# Side-chain edits in a minibinder for a Neisseria DUF4376 protein

A tyrosine, set between a phenylalanine and an aspartate on one strand, marks the binding site on this DUF4376 domain-containing protein from Neisseria. The binder is an 83-residue miniprotein. Every structure here, and every gain, loss or neutral effect, is a computational estimate rather than a measurement.

Target sequence: MTIYFKEQAFYDCDTPEQAPEGARPVSPEQHAELLAALNSGCIVSDDLTISSPRPSEYHEWDGKKWKISKADAARLKAAAIASVWERIKQKRHDNLRGGVYVESVGKWFHSTDEARQQYTFMRTLPQLPPDLMWKTMDGGFVNLTRPLLDELSLKMLADEQKDFANAERHRALLEQAEQPETYDYSDGWTEIYKEES

Starting binder: QDDEDDEEIEAELEELLEELEESDLTPEEIVREIIEFFRRNGYNVAFYLRFKGGRWTYFFPQLNFDPLMRRMRERVAAFFRSL

Predicted structure:
Amino acid sequence: MTIYFKEQAFYDCDTPEQAPEGARPVSPEQHAELLAALNSGCIVSDDLTISSPRPSEYHEWDGKKWKISKADAARLKAAAIASVWERIKQKRHDNLRGGVYVESVGKWFHSTDEARQQYTFMRTLPQLPPDLMWKTMDGGFVNLTRPLLDELSLKMLADEQKDFANAERHRALLEQAEQPETYDYSDGWTEIYKEES
Amino acid sequence: QDDEDDEEIEAELEELLEELEESDLTPEEIVREIIEFFRRNGYNVAFYLRFKGGRWTYFFPQLNFDPLMRRMRERVAAFFRSL
Repeated sequence: MTIYFKEQAFYDCDTPEQAPEGARPVSPEQHAELLAALNSGCIVSDDLTISSPRPSEYHEWDGKKWKISKADAARLKAAAIASVWERIKQKRHDNLRGGVYVESVGKWFHSTDEARQQYTFMRTLPQLPPDLMWKTMDGGFVNLTRPLLDELSLKMLADEQKDFANAERHRALLEQAEQPETYDYSDGWTEIYKEES
Repeated sequence: QDDEDDEEIEAELEELLEELEESDLTPEEIVREIIEFFRRNGYNVAFYLRFKGGRWTYFFPQLNFDPLMRRMRERVAAFFRSL
């Protein structure tokens, strides 16, 4: 059985005369390779060479390479910047909720919205209950005193300031990136609690 | 794409198929026009045509879960069955 290829189409014919003029016979291995390439958005040339995949719906093949207008390229770049910026904001949001380390006790405290509300409420009290035991992220307990609550609160503020500044730093670099879609925003964040494996 | 853009693309496909049905184009030329239509609309497609018993059998080799693409694929398949 012989399959022929021409201009993005395969022709499975009983005889060579049924294939379009200029169609090339392809082996079963070539057929599979070409089909995968076409399904990935590649152009297959008359000599069976395979292009890179079509980069976007705005790109047009000129016979040798993918081309895009200056306006469409700018539009795509702006959309990519906006998309990555949303991911950076989500990283900042999640990072601020990933725990706060307090040096004086060597423990991680929850920094979820619920935990923050509890800390805020406790700061309004004239005195904390005596012997208030507070669960740390490792499953232990500490006596949550006013000095410890103050230290925790200052560390939360410091972490917020650092992660806010880091997000803005990443935004500035993202806006200058040649390929925003692959911008790496993984560095510079404050530490979060990691359970031991 | 919202539903209104999808309806425009489908209407454009129907117009194209009506023109191709009335044409003197060969199966190869018809396939070329349909591939170009899909590519203009952002779809990567390939045709698989089998000539057996004096008839061309058409099918899309690509699996596609996009509802618009599925509807258009079915319409193109019906077009070829009517030839």

The binder's first strand pairs with the target at Q8, F10 and D12, while its second helix faces target K6, E7 and R54. Each mutant is built on and compared with the current lead, initially the starting design. Edited positions always belong to the binder.

## 1. G42->V + Q62->M

Carrying G42->V + Q62->M, the mutant is predicted to be a weaker binder than the current lead. These loop residues only graze target R54 and N39, respectively, yet the mutant has no reliable pose. Valine may restrict a backbone that needs glycine's flexibility.

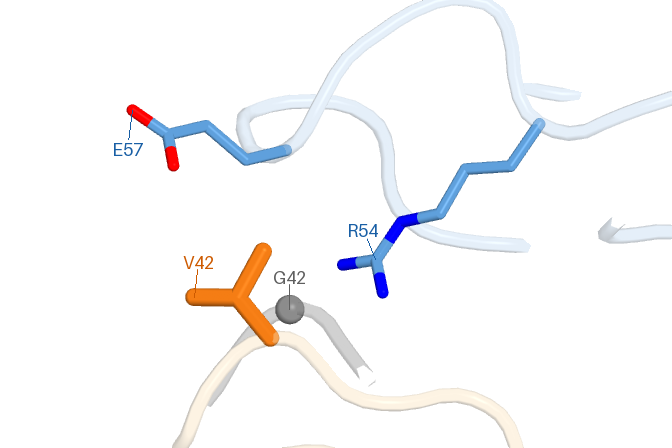
G42->V near target R54 and E57, with the old side chain gray, the new one orange and target residues blue. Throughout, dashed lines are the polar contacts of just the one model drawn; a bond that most other predictions lack is treated as absent in the text.

## 2. E28->L + R39->K + Y48->F

With E28->L + R39->K + Y48->F, predicted affinity decreases, and no dependable complex emerges. Leucine cannot keep the salt bridge from helical E28 to target K6, a plausible cost. Lysine retains a positive charge beside target R54, while phenylalanine removes the hydroxyl from a ring lying against target F10 and H31.

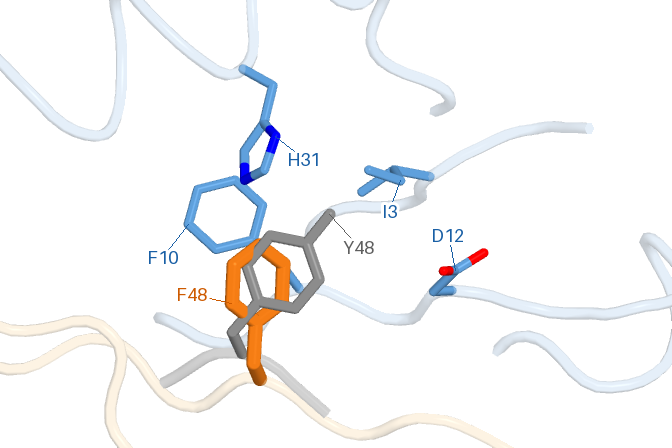
Y48->F with target I3, F10, D12 and H31.

## 3. F47->Y + Q62->M

F47->Y + Q62->M is computed to bind less favorably than the current lead, and its placement is uncertain. F47 pairs with target Q8 and F10 through its backbone, which tyrosine could also do, so the contacts offer no explanation. Q62->M is shared with mutant 1 but is never tested alone.

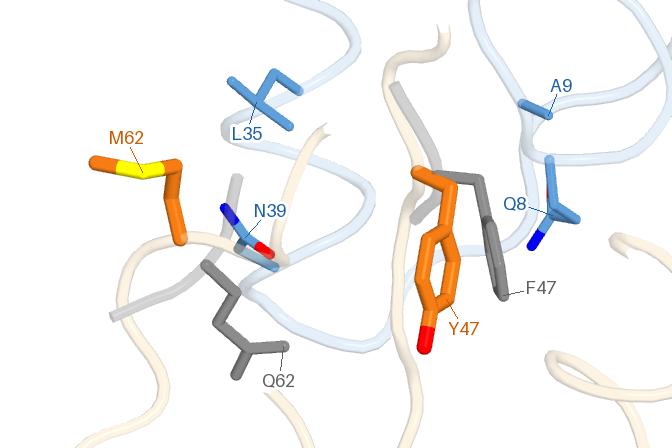
F47->Y + Q62->M with target Q8, A9, L35 and N39.

## 4. V31->T + Y48->F

Carrying V31->T + Y48->F, the modelled complex appears about as stable as the current lead. Helical position 31 still just brushes target A9. F48 keeps target F10 and H31 and adds I3 and D12, suggesting that the hydroxyl is dispensable. Neither edit is retained.

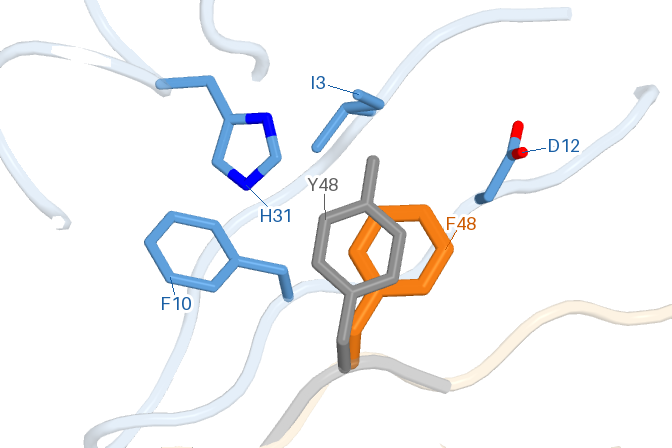
Y48->F among target I3, F10, D12 and H31.

## 5. N44->D + F47->Y

N44->D + F47->Y is predicted to be affinity-reducing, with no trustworthy pose. Loop residue N44 rests against target G41, where aspartate would introduce a charge that may be costly to bury. The recurring Y47, on the paired strand, is an equally possible cause.

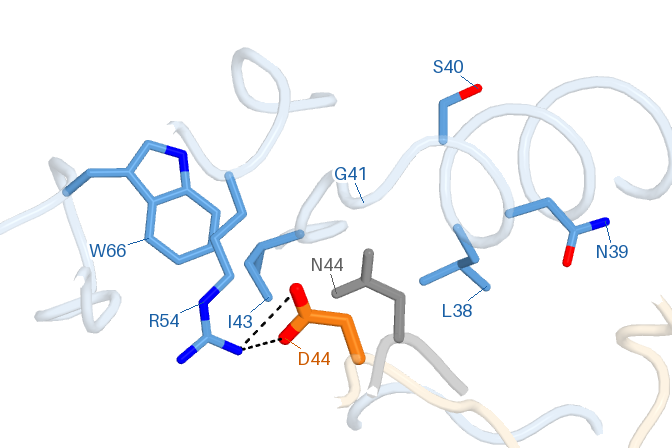
N44->D near target N39, S40, G41 and R54.

## 6. R39->H + F51->K

With R39->H + F51->K, the mutant is predicted to bind more weakly, and it cannot be placed with confidence. Histidine largely removes the charge beside target R54. Lysine, however, replaces a strand residue's ring, which lies against target Q18, with a charged chain, perhaps sacrificing useful nonpolar contact.

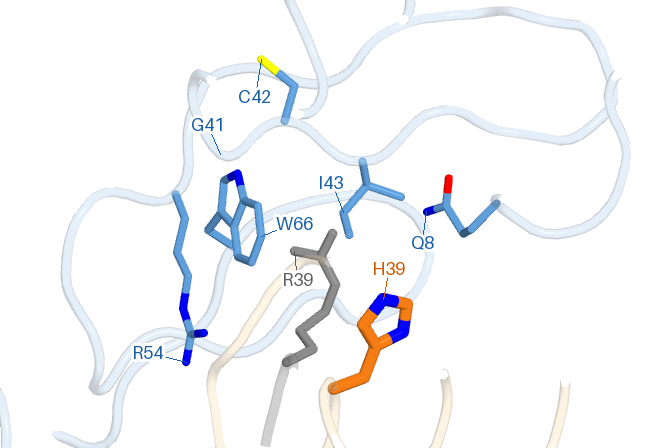
R39->H near target Q8, I43 and R54.

## 7. A46->R + Q62->F

Given A46->R + Q62->F, affinity is expected to fall. No convincing complex forms in the model. The small loop residue A46 sits against target L38, a hydrophobic neighbour that seems ill suited to arginine. Phenylalanine also adds bulk near target N39.

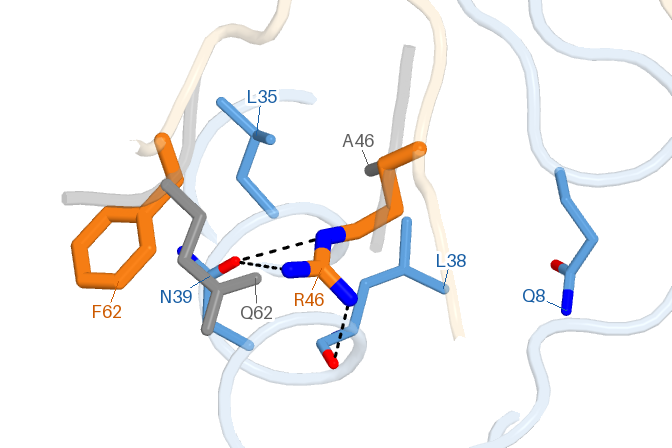
A46->R + Q62->F with target Q8, L35, L38 and N39.

## 8. R32->E + G42->A

In the calculations, R32->E + G42->A compares unfavorably with the current lead and lacks a reliable pose. Helical R32 forms a salt bridge with target E7, although it also lies near K6. Reversing its charge may trade that bridge for repulsion, and the loop again loses its glycine.

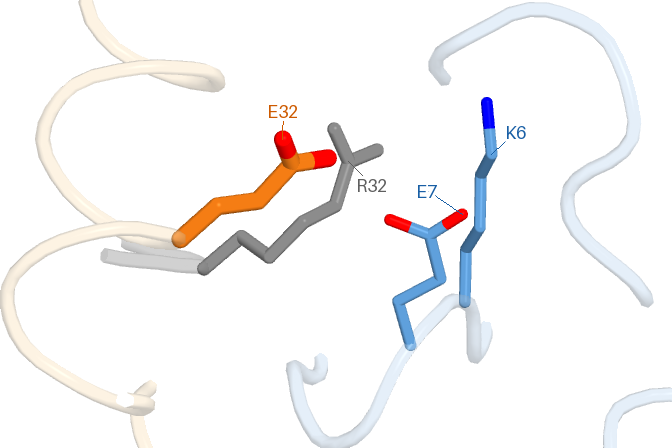
R32->E beside target K6 and E7.

## 9. L49->F + R50->K

With L49->F + R50->K, the predicted complex looks less stable, and its geometry is unresolved. L49 pairs its backbone with target F10 and D12 and rests its side chain on Y11, where a ring may fit poorly. Lysine keeps the charge of R50 but may not reproduce its salt bridge to target D12.

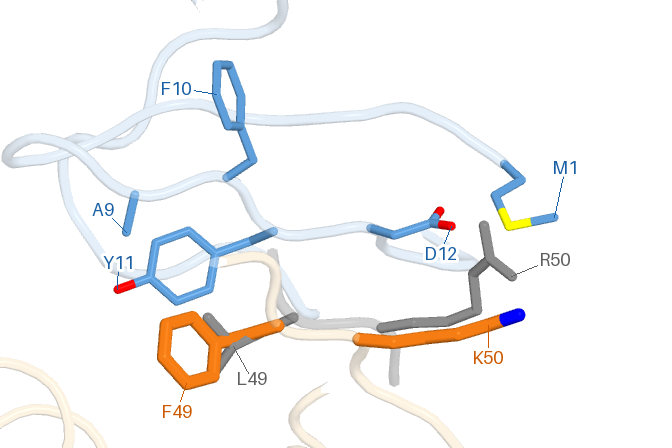
L49->F + R50->K along target A9, F10, Y11 and D12.

## 10. E28->Q + V31->Y + F47->M

The prediction for E28->Q + V31->Y + F47->M is reduced affinity, without a credible pose. Glutamine removes the charge facing target K6, tyrosine may crowd target A9, and methionine replaces a ring on the paired strand. Their effects cannot be separated.

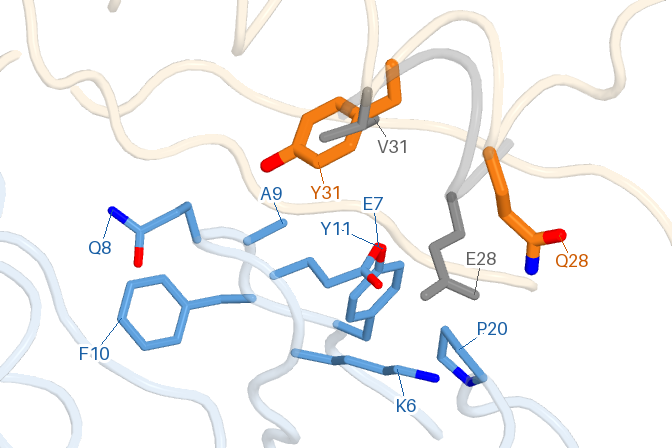
E28->Q + V31->Y near target K6, A9, Y11 and P20.

## 11. I35->L + L49->K + Q62->A

Carrying I35->L + L49->K + Q62->A, the binder is modelled as weaker than the current lead, and its position is undetermined. Leucine reshapes the helical contact with target Q8, and alanine shortens the residue near target N39. The sharpest chemical change puts lysine's charge where leucine meets target Y11.

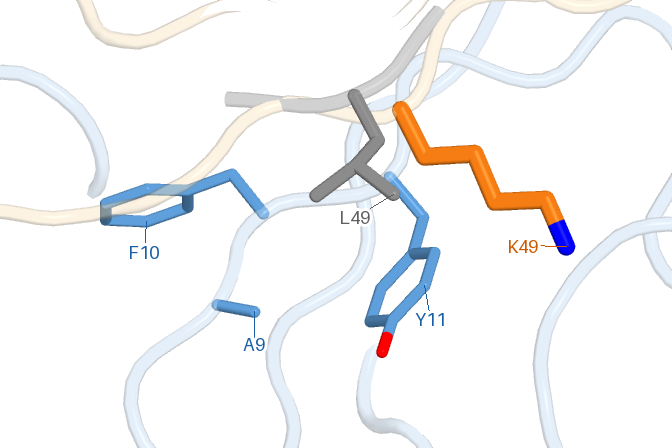
L49->K beside target A9, F10 and Y11.

## 12. E28->G + Y48->F + L49->P

With E28->G + Y48->F + L49->P, affinity is expected to drop, and no pose is dependable. Glycine gives up the bridge to target K6. Proline lacks an amide hydrogen, so it probably disrupts strand pairing at target F10 and D12. F48, tolerated in mutant 4, is less suspect.

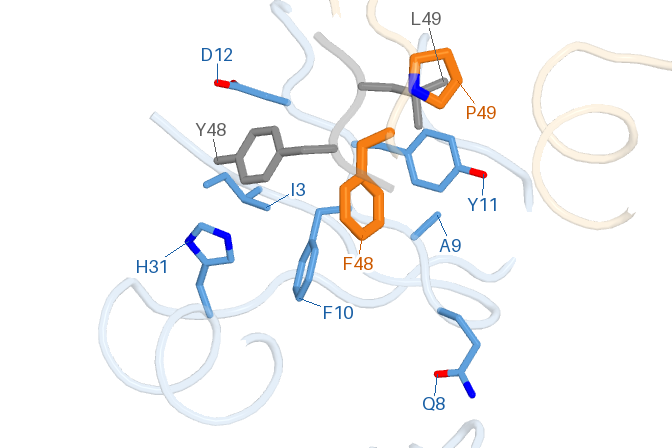
Y48->F + L49->P laid onto the earlier design's pose, with target F10, Y11, D12 and H31.

## 13. R39->Q + F47->M

R39->Q + F47->M is computed to bind more favorably than the current lead and replaces it. Q39 loses the backbone hydrogen bond to target R54 and only skims Q8, I43 and R54, but neutralizing this position plausibly relieves repulsion. The similar loss of charge in mutant 6 may have been masked by K51. M47 preserves the pairing with target Q8 and F10, and binder Q62 gains a hydrogen bond to the backbone of target L38.

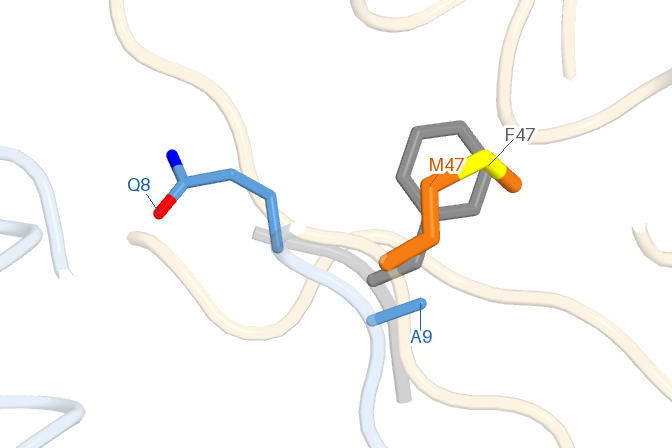
F47->M beside target Q8 and A9.

## 14. F51->L + M69->Q

Carrying F51->L + M69->Q, the complex is predicted to be more stable, and it becomes the current lead. L51 keeps both the backbone pairing with target D12 and the contact with Q18, so a ring seems unnecessary. Position 69, in the third helix, has no persistent target contact before or after. The contacts leave the gain unexplained.

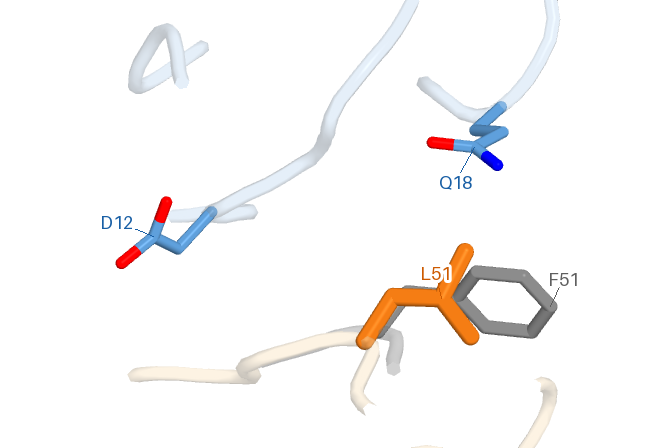
F51->L with target D12 and Q18.

## 15. E19->R + P27->V + V45->M

E19->R + P27->V + V45->M is computed to be affinity-enhancing, and all three edits are kept. V27, in the second helix, reaches target Y11, which proline did not, and this nonpolar contact may contribute. Position 19 remains outside the interface, while M45 loses valine's backbone hydrogen bond to target Q8.

Nearby contacts also shift. Binder Q39 takes over from G42 in bonding to target R54, and binder Y48 reaches target I3. Binder N44 exchanges hydrogen bonds to target Q8 and C42 for contact with G41.

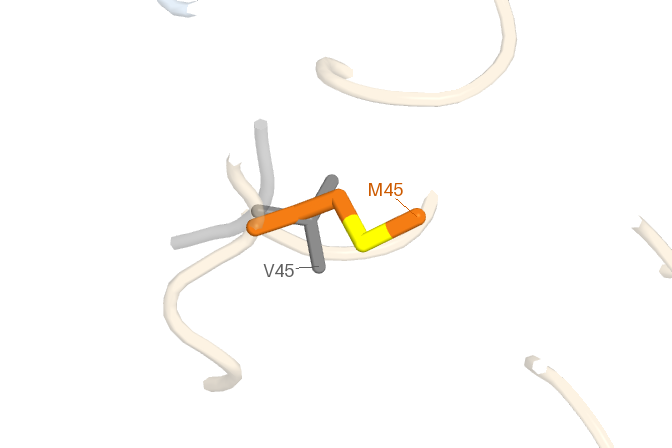
V45->M, with no target residue close enough to be drawn.

## 16. E28->D + Y48->V

With E28->D + Y48->V, predicted affinity rises, making this the current lead. The shorter aspartate keeps the salt bridge to target K6 and the contact with P20, but no longer lies close to the like-charged E7. V48 gives up target I3, H31 and a hydrogen bond to D12, settling instead against F10 and L35. Reduced repulsion or better hydrophobic fit could account for the gain.

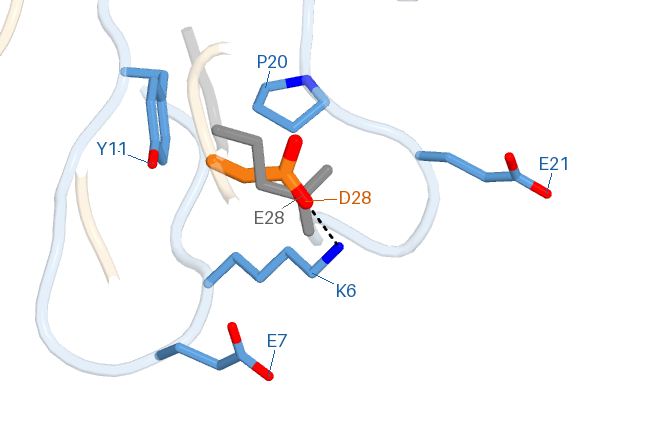
E28->D with target K6, E7, Y11 and P20.

## 17. L49->A + L68->F

Carrying L49->A + L68->F, the mutant is predicted to be a far weaker binder, with no reliable pose, and the current lead stands. Alanine can still pair through its backbone but would lose much of leucine's contact with target Y11. L68 has no lasting target contact, though phenylalanine there could disturb the binder's own fold.

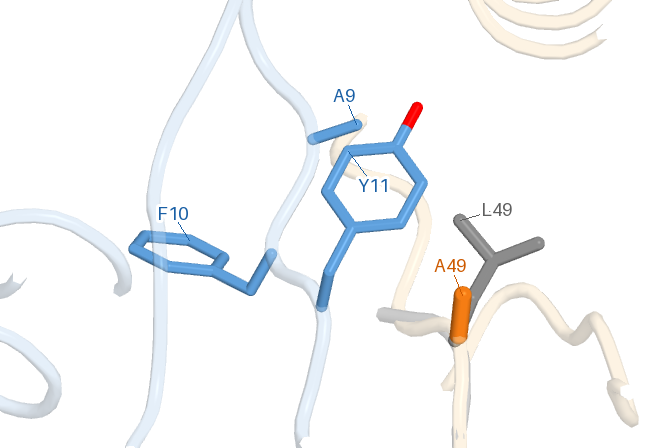
L49->A beside target A9, F10 and Y11.

## What the predictions favor

The best design is mutant 16, which accumulates the edits of mutants 13 to 16. It has a confidently modelled interface and is predicted to bind far better than the start.

Final binder: QDDEDDEEIEAELEELLERLEESDLTVDEIVREIIEFFQRNGYNMAMVLRLKGGRWTYFFPQLNFDPLQRRMRERVAAFFRSL

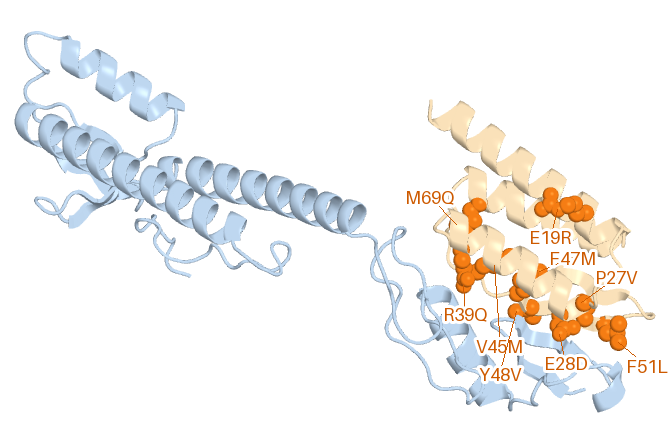
The final complex, with the target pale blue, the binder pale orange and side chains that differ from the start as orange spheres.

The predictions favor an unbroken binder strand, with positions 47, 49 and 51 pairing with target Q8, F10 and D12. Methionine at 47, valine at 48 and leucine at 51 serve in place of aromatic rings. Binder V27, V31, L49 and W56 surround target Y11 with nonpolar side chains. Every mutant replacing L49 fares worse, although each carries other edits.

Around this core, the models favor an acid at binder 28 for target K6, arginines at 32 and 50 for target E7 and D12, and neutral glutamine at 39 beside target R54. With the caution that no edit is tested alone, they argue against proline in the paired strand, new charges at binder 44, 46, 49 or 51, tyrosine at 47, and replacing the loop's G42.